# Nanobody replacements against a DUF1573 domain-containing protein

The target was a DUF1573 domain-containing protein from the PVC group.

Target sequence: MKTNLLPALLLATAGVLSIQAQEPAAPAALSPKIVCAAPVYDFGETNNTGFIEHDFPIRNEGTLSLEIRGVSATCGCTAVKPSQDVIPPGGEASIRARLDLRGRNGVQIKTITVQSNDPQTPTLSLQLKGTAVQALRAQPPSLFFGRVEPNAVRNRTFDIIAAQGPIQITGVRTDNPGLVVAPVAPEAGADGSSHRFELTLDAALPEGNINGSIFVKTDRADLPELAIPVAAYIVNAAEPAPAVETTPGP

Starting nanobody, numbered sequentially along the chain: QVQLQESGGGLVQAGGSLRLSCAASGTPLSIRRVGWYRQAPGKERELVAGISPDGSTKYADSVKGRFTISRDNAKNTVYLQMNSLKPEDTAVYYCAVVVNVFTYRASDVGYWGQGTQVTVSS

The predicted pose of the binder on its target:
Amino acid sequence: MKTNLLPALLLATAGVLSIQAQEPAAPAALSPKIVCAAPVYDFGETNNTGFIEHDFPIRNEGTLSLEIRGVSATCGCTAVKPSQDVIPPGGEASIRARLDLRGRNGVQIKTITVQSNDPQTPTLSLQLKGTAVQALRAQPPSLFFGRVEPNAVRNRTFDIIAAQGPIQITGVRTDNPGLVVAPVAPEAGADGSSHRFELTLDAALPEGNINGSIFVKTDRADLPELAIPVAAYIVNAAEPAPAVETTPGP
Amino acid sequence: QVQLQESGGGLVQAGGSLRLSCAASGTPLSIRRVGWYRQAPGKERELVAGISPDGSTKYADSVKGRFTISRDNAKNTVYLQMNSLKPEDTAVYYCAVVVNVFTYRASDVGYWGQGTQVTVSS
């Protein structure tokens, strides 16, 4: 009783005791058969502040026990052998995969390789794919006014966008008091995943180069304060052409 | 150059009233969040009342129902009406422009006034 092959083979042939001679059906393969119905998991657009965790369900659709001999993954992704690594015929298990998105941006495609005793599929490939995005971002990411002449527009809107649904903004401040921020009322039906503000360059700002930042805090303790750079070059109208007849006295 | 000038402080008996004024130059208070803060001897500076551009107000619990903050945009001035004054209200009162959209912490202040002394005798 040292070989699983012997019991499986003998039981298959001994099972004929209860019926007519030998099954007339096509010969069934006496082998394990690893199957994953969904070998690609698409995690979509996901914030780069944490991890992707997914269980790939696998099934032994063969007639012999399936042995999981190894699991490996590409860099930045780890995969763990299932809770049981010998799966009886018709049995199920799962391969848990974990992808660290911290420090990643853009498209991610990670391959998990499962090695087994299935002679037709000794190596099964599973895949995690998706796009890592910033959890919290400003749009535009900076507010560069360029030259601001005396009659130029001195305000701009910006949006704070949470990539995965509603967030509360708990603080918006500037490090230059000449940079004035006010909230813009949300549109009807807003779900709180996007918050609009207006930045105004106050008249108190001096002529010349202006630099500063807007800092945004949220109710998410895991998210750092977001900084939005602001720059402008304020141009004084000190030397306009003399007003000829522009401002009629009364 | 932004300047905030407080006035209206002084000595008053308990139960009396004072009206503080904060006149601003160099910035329109109509677009600013403005707070009144006070600092009693040996204590940290604390928010008394705040007013936002949309007219919404906030008060410290210790002054609710007794103090009223208001703004006159035409005069570029913010007021603090202080009624039913108590000796515990004795402090230097400061007008401030606040640069945080949601909070009134002293660390959120961009411009401070010089302060005006309020003394409430028993």
């Amino acid at each position: 009783m040292k070989t699983n092959l012997l019991p499986a083979l003998l039981l298959a042939t001994a099972g004929v005791l209860s019926i007519q001679a030998q099954e007339p059906a096509a010969p069934a393969a006496l082998s394990p058969k690893i199957v994953c119905a969904a070998p690609v998991y698409d995690f979509g657009e996901t914030n780069n502040t944490g991890f992707i965790e997914h269980d790939f369900p696998i099934r032994n659709e063969g007639t012999l026990s399936l042995e999981i001999r190894g699991v490996s993954a590409t860099c930045g992704c780890t995969a763990v052998k299932p809770s049981q690594d010998v799966i009886p015929p018709g049995g199920e298990a799962s391969i848990r995969a974990r992808l660290d998105l911290r420090g990643r941006n853009g498209v991610q495609i990670k391959t998990i390789t499962v090695q087994s005793n299935d002679p037709q599929t000794p190596t099964l490939s599973l895949q995690l794919k998706g796009t890592a995005v910033q959890a919290l971002r400003a749009q535009p990411p900076s507010l560069f006014f360029g030259r601001v002449e005396p009659n130029a527009v001195r305000n701009r809107t910006f949006d704070i966008i949470a990539a995965q649904g509603p967030i509360q903004i708990t603080g918006v401040r500037t490090d230059n008091p000449g940079l004035v921020v006010a909230p813009v009322a949300p549109e009807a039906g807003a779900d709180g995943s996007s918050h609009r503000f207006e930045l105004t360059l106050d008249a108190a700002l001096p002529e010349g180069n202006i630099n500063g930042s807007i800092f945004v805090k949220t109710d998410r303790a895991d998210l750092p304060e977001l900084a939005i750079p602001v720059a402008a070059y304020i141009v004084n109208a000190a030397e306009p052409a003399p007003a000829v007849e522009t401002t009629p006295g009364p | 150059q932004v300047q905030l000038q407080e006035s209206g402080g002084g000595l008053v008996q308990a139960g009396g009233s004072l009206r503080l004024s904060c006149a601003a130059s160099g910035t329109p208070l109509s677009i600013r969040r403005v707070g009144w803060y006070r600092q009693a001897p040996g204590k940290e500076r604390e928010l008394v009342a705040g007013i936002s551009p949309d007219g919404s107000t906030k008060y410290a619990d210790s002054v609710k129902g007794r103090f009223t903050i208001s703004r006159d945009n035409a005069k570029n001035t913010v007021y603090l009406q202080m009624n039913s004054l108590k000796p515990e209200d004795t402090a230097v009162y400061y007008c401030a422009v606040v640069v945080n959209v949601f909070t009134y912490r002293a660390s959120d202040v961009g411009y401070w006034g010089q302060g005006t002394q309020v003394t409430v005798s028993s």

All structures and binding effects here were predicted by computation, and none was measured experimentally.

## Step 1: G26Y, N100R, G110S

With G26Y, N100R and G110S, the variant ranked far lower than the starting parent. In CDR3, Asn100 had hydrogen-bonded to the backbone of target Val172 and lain against target Arg173, so an arginine here may have met charge repulsion. Both glycines had only grazed the target. No reliable binding pose emerged, leaving the cause unresolved.

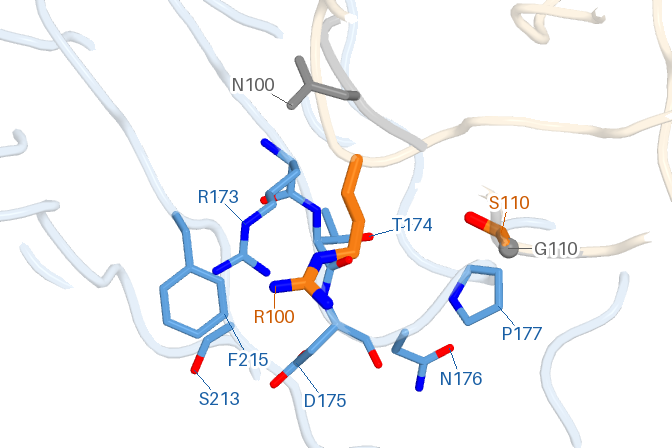
N100R and G110S overlaid on the parent's pose near target Arg173 and Pro177, with old side chains gray, new ones orange and target residues blue. Dashes in these pictures mark polar contacts in a single prediction; the text counts only contacts that most of the models share.

## Step 2: P28R, V99Y

The pair P28R and V99Y was predicted to be strongly deleterious. Pro28 in CDR1 had made slight contact with target Asp202, while Val99 in CDR3 had rested on target Pro177. The variant could not be placed with confidence. Tyrosine may have been too bulky, or losing proline may have loosened CDR1.

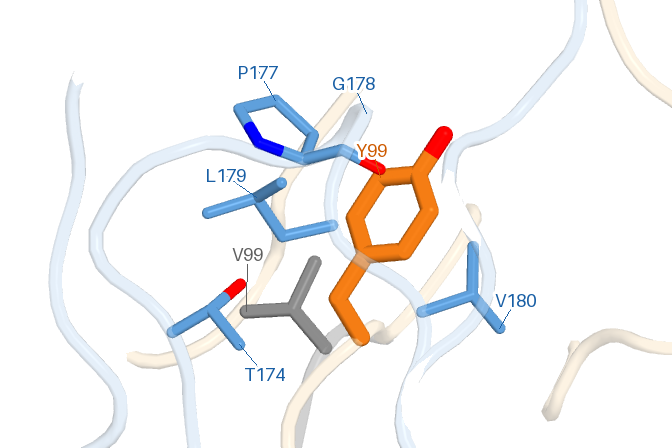
V99Y superimposed on the parent's pose beside target Pro177 and Val180.

## Step 3: I31L, Y111R

Replacing both residues, I31L and Y111R, gave a much lower rank and no dependable pose. Ile31 in CDR1 had packed against target Val180, and Tyr111 in CDR3 against target Pro177. Leucine kept the hydrophobic character but moved the branch point, while arginine replaced a ring suited to lying on proline. Either could have disturbed the fit.

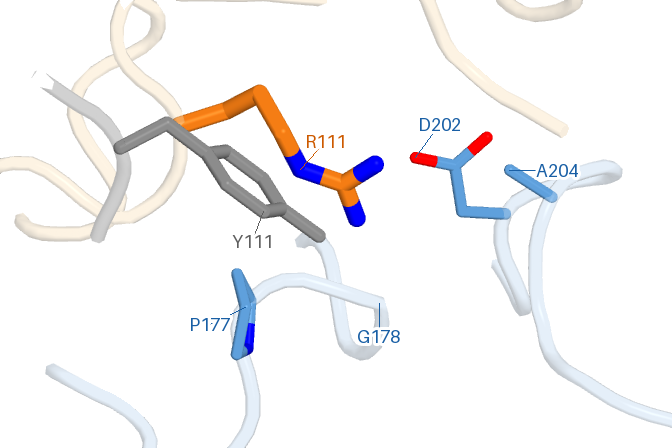
Y111R with target Pro177, Gly178, Asp202 and Ala204.

## Step 4: I31T, F102L, Y111R

Together, I31T, F102L and Y111R were expected to reduce affinity sharply. Besides altering the same two contacts, this step removed the CDR3 ring of Phe102, which had covered target Ile169, Thr170, Gly171, Val172 and Phe197. Leucine probably could not span that patch, although the uncertain pose and accompanying replacements left this untested.

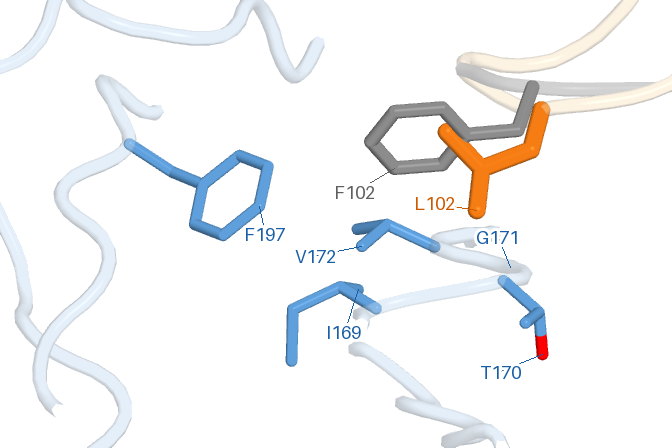
F102L overlaid on the parent's pose among target Ile169 to Val172 and Phe197.

## Step 5: V99S, V101R, D108A

The variant carrying V99S, V101R and D108A ranked far below the parent, with no credible pose. In CDR3, Val101 had formed a backbone-to-backbone hydrogen bond with target Val172 and nestled among target Val172, Val181 and Pro183. Arginine brought a charge to this nonpolar site, a plausible liability. Serine also offered target Pro177 less hydrophobic surface, whereas Asp108 had only brushed target Arg173.

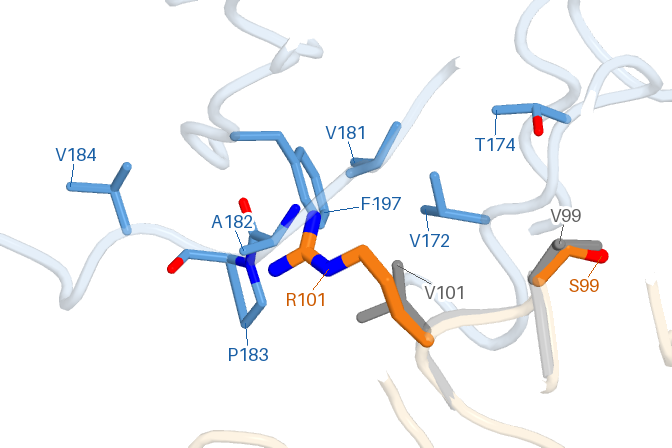
V101R and V99S superimposed on the parent's pose near target Val172, Val181 and Pro183.

## Step 6: R32Q, V101W, G110F

For R32Q, V101W and G110F, the predicted effect was severely deleterious. Arg32 in CDR1 had formed a salt bridge with target Asp202, hydrogen-bonded to the backbone of target Pro177 and leaned on target Val180. Glutamine could not supply that charge, and the large rings at 101 and 110 may have crowded the interface. No trustworthy pose was available to distinguish these explanations.

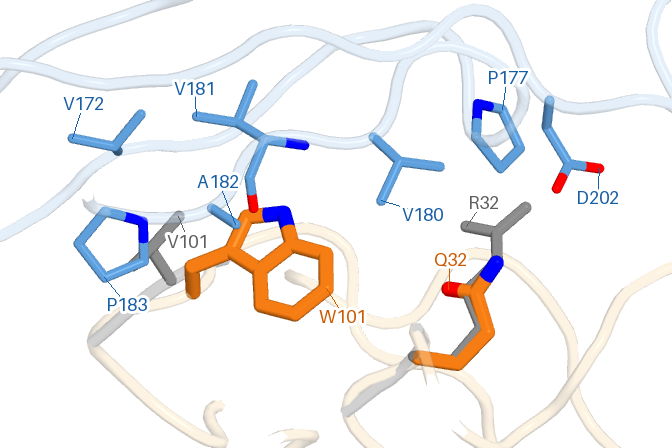
V101W and R32Q overlaid on the parent's pose with target Val172, Pro177, Val180, Pro183 and Asp202.

## Step 7: G26Y, R32G, V101T

Introducing G26Y, R32G and V101T lowered the rank greatly and left the binding mode uncertain. Glycine removed the whole Arg32 side chain, threonine put a hydroxyl into the nonpolar site around target Val172, and tyrosine added bulk at the CDR1 rim. Each was a possible cause. The starting design remained the parent.

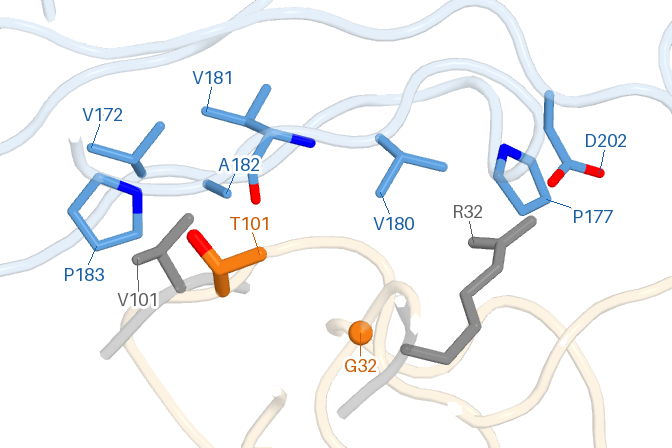
V101T and R32G superimposed on the parent's pose near target Val172, Val180, Pro183 and Asp202.

## Step 8: N100V, F102Y, A106P

The CDR3 replacements N100V, F102Y and A106P were predicted to be beneficial, and the variant became the parent. Val100 gave up asparagine's hydrogen bond but still packed against target Arg173. Its branched side chain may have suited an extended backbone beside the target strand. Tyr102 kept target Ile169, Thr170, Gly171 and Phe197, exchanging contact with Val172 for Pro183.

Position 106 made no persistent contact before or after, though proline may have stiffened the loop. An unfavorable approach between binder Arg105 and target Lys217 also disappeared. The gain could not be assigned to any single replacement.

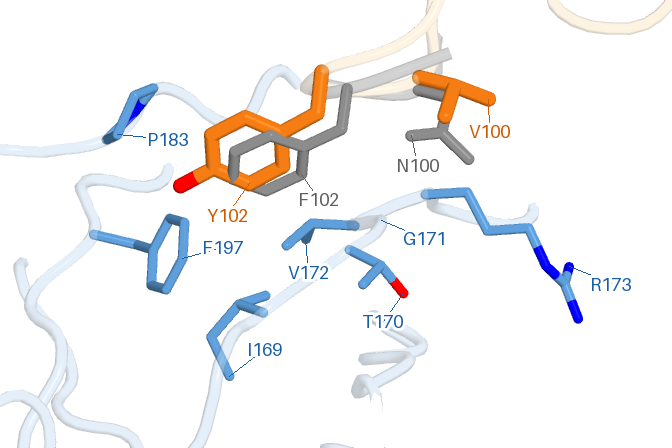
F102Y and N100V with target Ile169 to Arg173, Pro183 and Phe197.

## Step 9: P53S, D54I, V99L

Adding P53S, D54I and V99L was expected to enhance affinity, and all three were carried forward. CDR2 positions 53 and 54 had previously made no lasting contact. Now Ile54 packed against target Pro183 and Ala185, and Ser53 lightly touched target Ala182 and Pro183. Leu99 retained the contact with target Pro177.

Trading a carboxylate for a hydrophobic side chain plausibly extended the buried surface. However, the pose also shifted and binder Val100 gained contact with target Gly171, so the benefit may have been distributed.

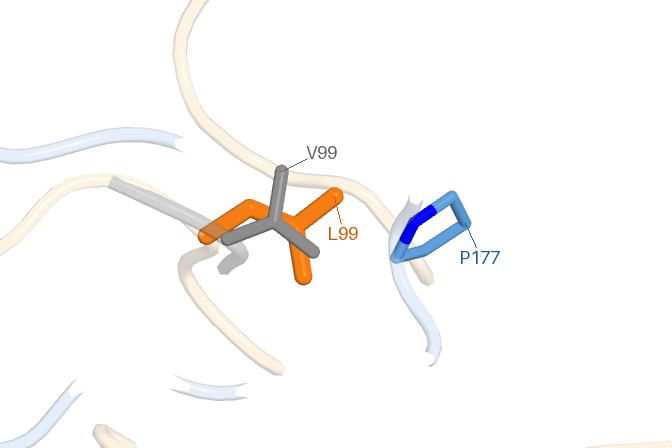
V99L beside target Pro177.

## Step 10: R33N, I54N, Y111M

The combination R33N, I54N and Y111M ranked much lower than the new parent. Asn54 still reached target Pro183 but lost Ala185, and Met111 did not maintain tyrosine's packing on target Pro177. Position 33 in CDR1 had no stable contact in either form. Reduced nonpolar packing at the two sites was a reasonable explanation.

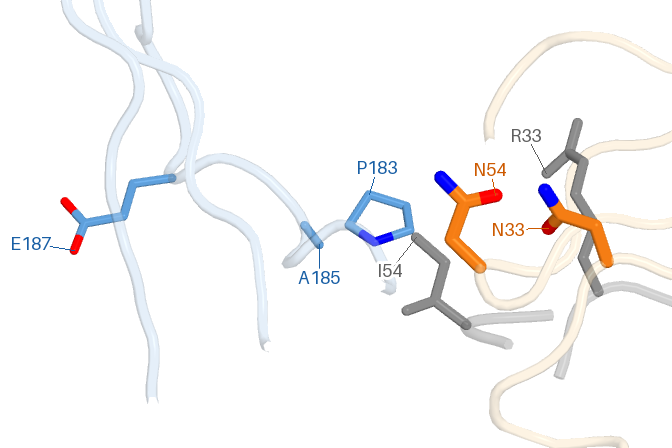
I54N and R33N with target Pro183, Ala185 and Glu187.

## Step 11: S52F, S53N, Y102S

A large loss of affinity was predicted for S52F, S53N and Y102S, which yielded no reliable pose. Serine removed the ring that had lain on target Ile169, Thr170 and Phe197. In CDR2, Ser52 had made no regular contact and Ser53 only a marginal one. Losing the ring was the most evident suspect, but larger CDR2 residues could also have interfered.

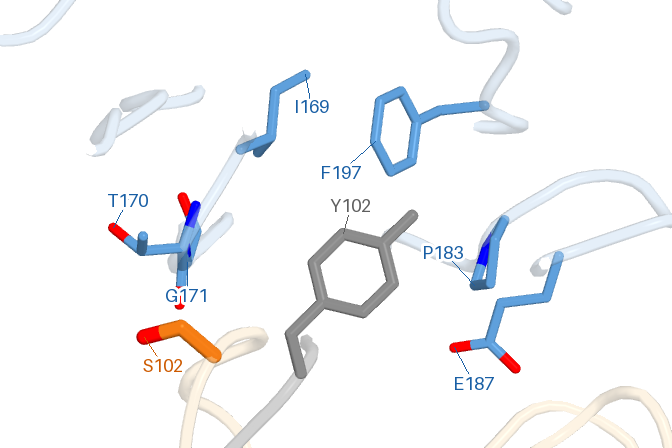
Y102S overlaid on the parent's pose near target Ile169, Thr170 and Phe197.

## Step 12: G26E, V100A, Y111L

With G26E, V100A and Y111L, the rank fell steeply and the pose became uncertain. Gly26 had skirted target Asp202 and Ala204, so glutamate may have been repelled by the aspartate. Alanine offered less surface than Val100 had presented to target Gly171 and Arg173, and leucine removed the ring beside target Pro177.

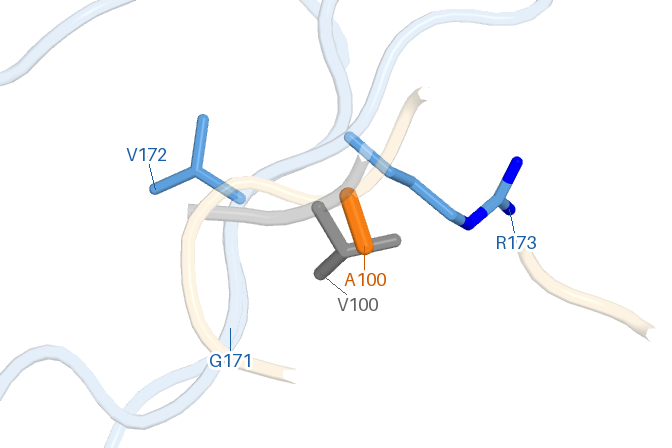
V100A with target Gly171, Val172 and Arg173.

## Step 13: G26F, S52K

G26F and S52K were jointly predicted to be highly deleterious, and no convincing pose was found. Gly26 had made only glancing contact and Ser52 nothing consistent, so the contacts did not explain the result. An effect on loop shape was possible.

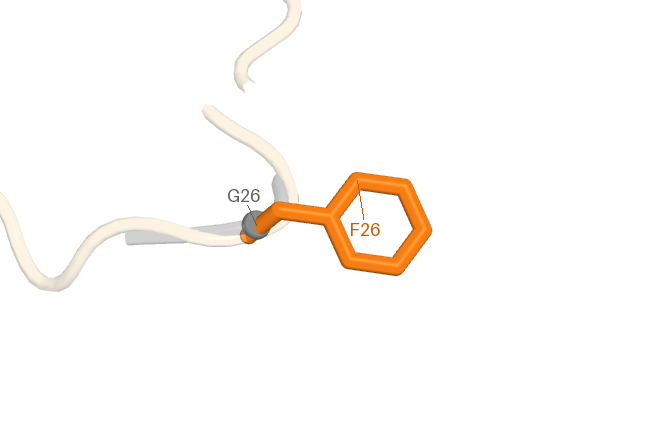
G26F superimposed on the parent's pose, with no target residue close enough to be drawn.

## Step 14: S53P, V100N, Y102F

The reversions S53P, V100N and Y102F ranked far lower, without a dependable pose. In the parent, Ser53 had lain near target Ala182 and Pro183, Val100 on target Gly171 and Arg173, and Tyr102 on the patch around target Phe197. All three restored residues had been compatible with the starting pose, suggesting that their fit depended on the surrounding sequence.

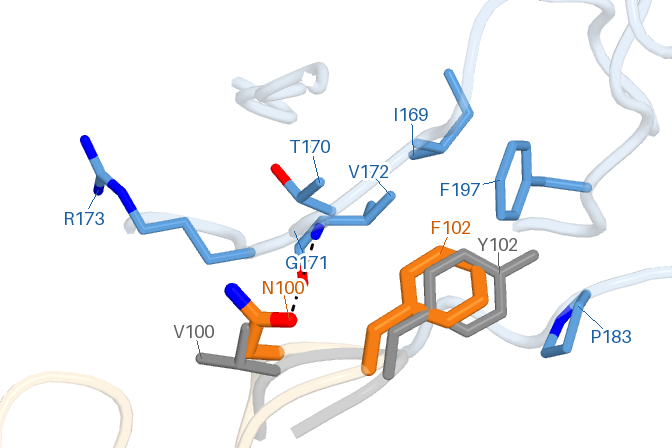
Y102F and V100N with target Ile169 to Arg173, Pro183 and Phe197.

## Step 15: R33Q, V101L

The variant with R33Q and V101L ranked higher and replaced the parent. Leu101 preserved the backbone hydrogen bond to target Val172 and the packing on Val172, Val181 and Pro183, while also reaching target Ala182 and Phe197. The longer aliphatic side chain probably filled this site more completely.

Gln33, like arginine, had no sustained contact, though an indirect contribution remained possible. The gain came despite binder Val100 losing its packing on target Gly171 and binder Tyr111 loosening from target Pro177.

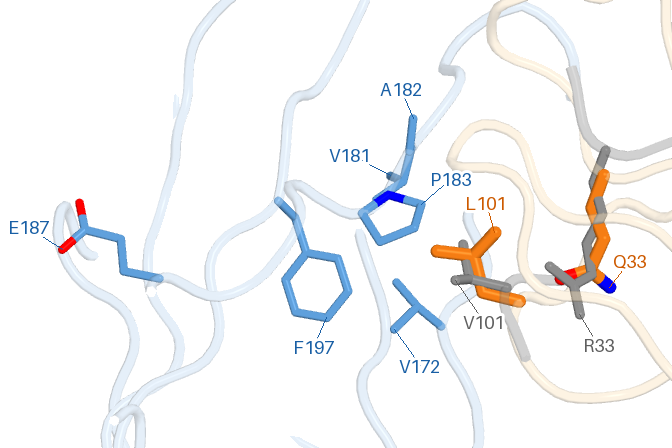
V101L and R33Q with target Val172, Val181, Ala182, Pro183 and Phe197.

## Step 16: G26L, L101F, Y111F

Combining G26L, L101F and Y111F was expected to reduce affinity, and the parent was kept. Phe101 held the backbone hydrogen bond and contact with target Ala182 and Pro183, but lost packing on target Val172, Val181 and Phe197. Its rigid ring seemed to fit less well than leucine. Binder Ile54 also lost target Ala185.

Leu26 only skimmed target Asp202 and Ala204. New packing of binder Phe111 on target Pro177, and of binder Tyr102 on target Pro183, evidently did not compensate.

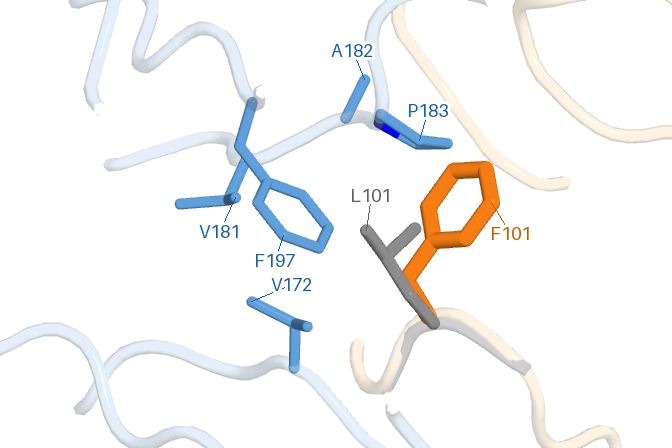
L101F among target Val172, Val181, Ala182, Pro183 and Phe197.

## The resulting design

The best design came from step 15. It carried R33Q, P53S, D54I, V99L, N100V, V101L, F102Y and A106P, ranked far above the start and had a confidently predicted interface.

Final sequence: QVQLQESGGGLVQAGGSLRLSCAASGTPLSIRQVGWYRQAPGKERELVAGISSIGSTKYADSVKGRFTISRDNAKNTVYLQMNSLKPEDTAVYYCAVVLVLYTYRPSDVGYWGQGTQVTVSS

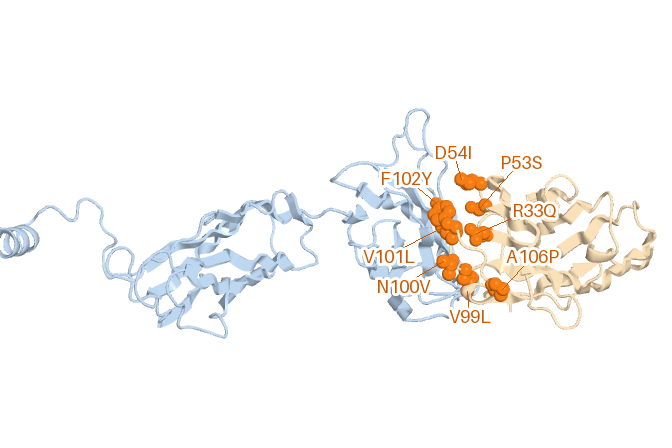
The whole final complex, with the target pale blue, the binder pale orange and side chains that differ from the start as orange spheres.

## What the predictions favored

The predictions favored mainly nonpolar packing on the target's strands, centered on CDR3. Binder position 101 bonded through its backbone to target Val172 and was best served by leucine, which reached target Val181, Ala182, Pro183 and Phe197. Beside it, the preferred residues were an aromatic Tyr102 over target Ile169, Thr170 and Phe197, and a branched Val100 against target Arg173.

CDR2 contributed hydrophobic Ile54 on target Pro183 and Ala185. In CDR1, Thr27 hydrogen-bonded to target Asp202, Ile31 packed on target Val180 and Thr200, and Arg32 lay on Val180, no longer forming its initial salt bridge.

The predictions disfavored variants with charged, polar or aromatic residues at binder position 101, nonaromatic residues at 102 or 111, or replacements of Gly26, Ile31, Arg32 or Ser52. Because every step changed several residues, these cautions applied to combinations and remained tentative for individual positions.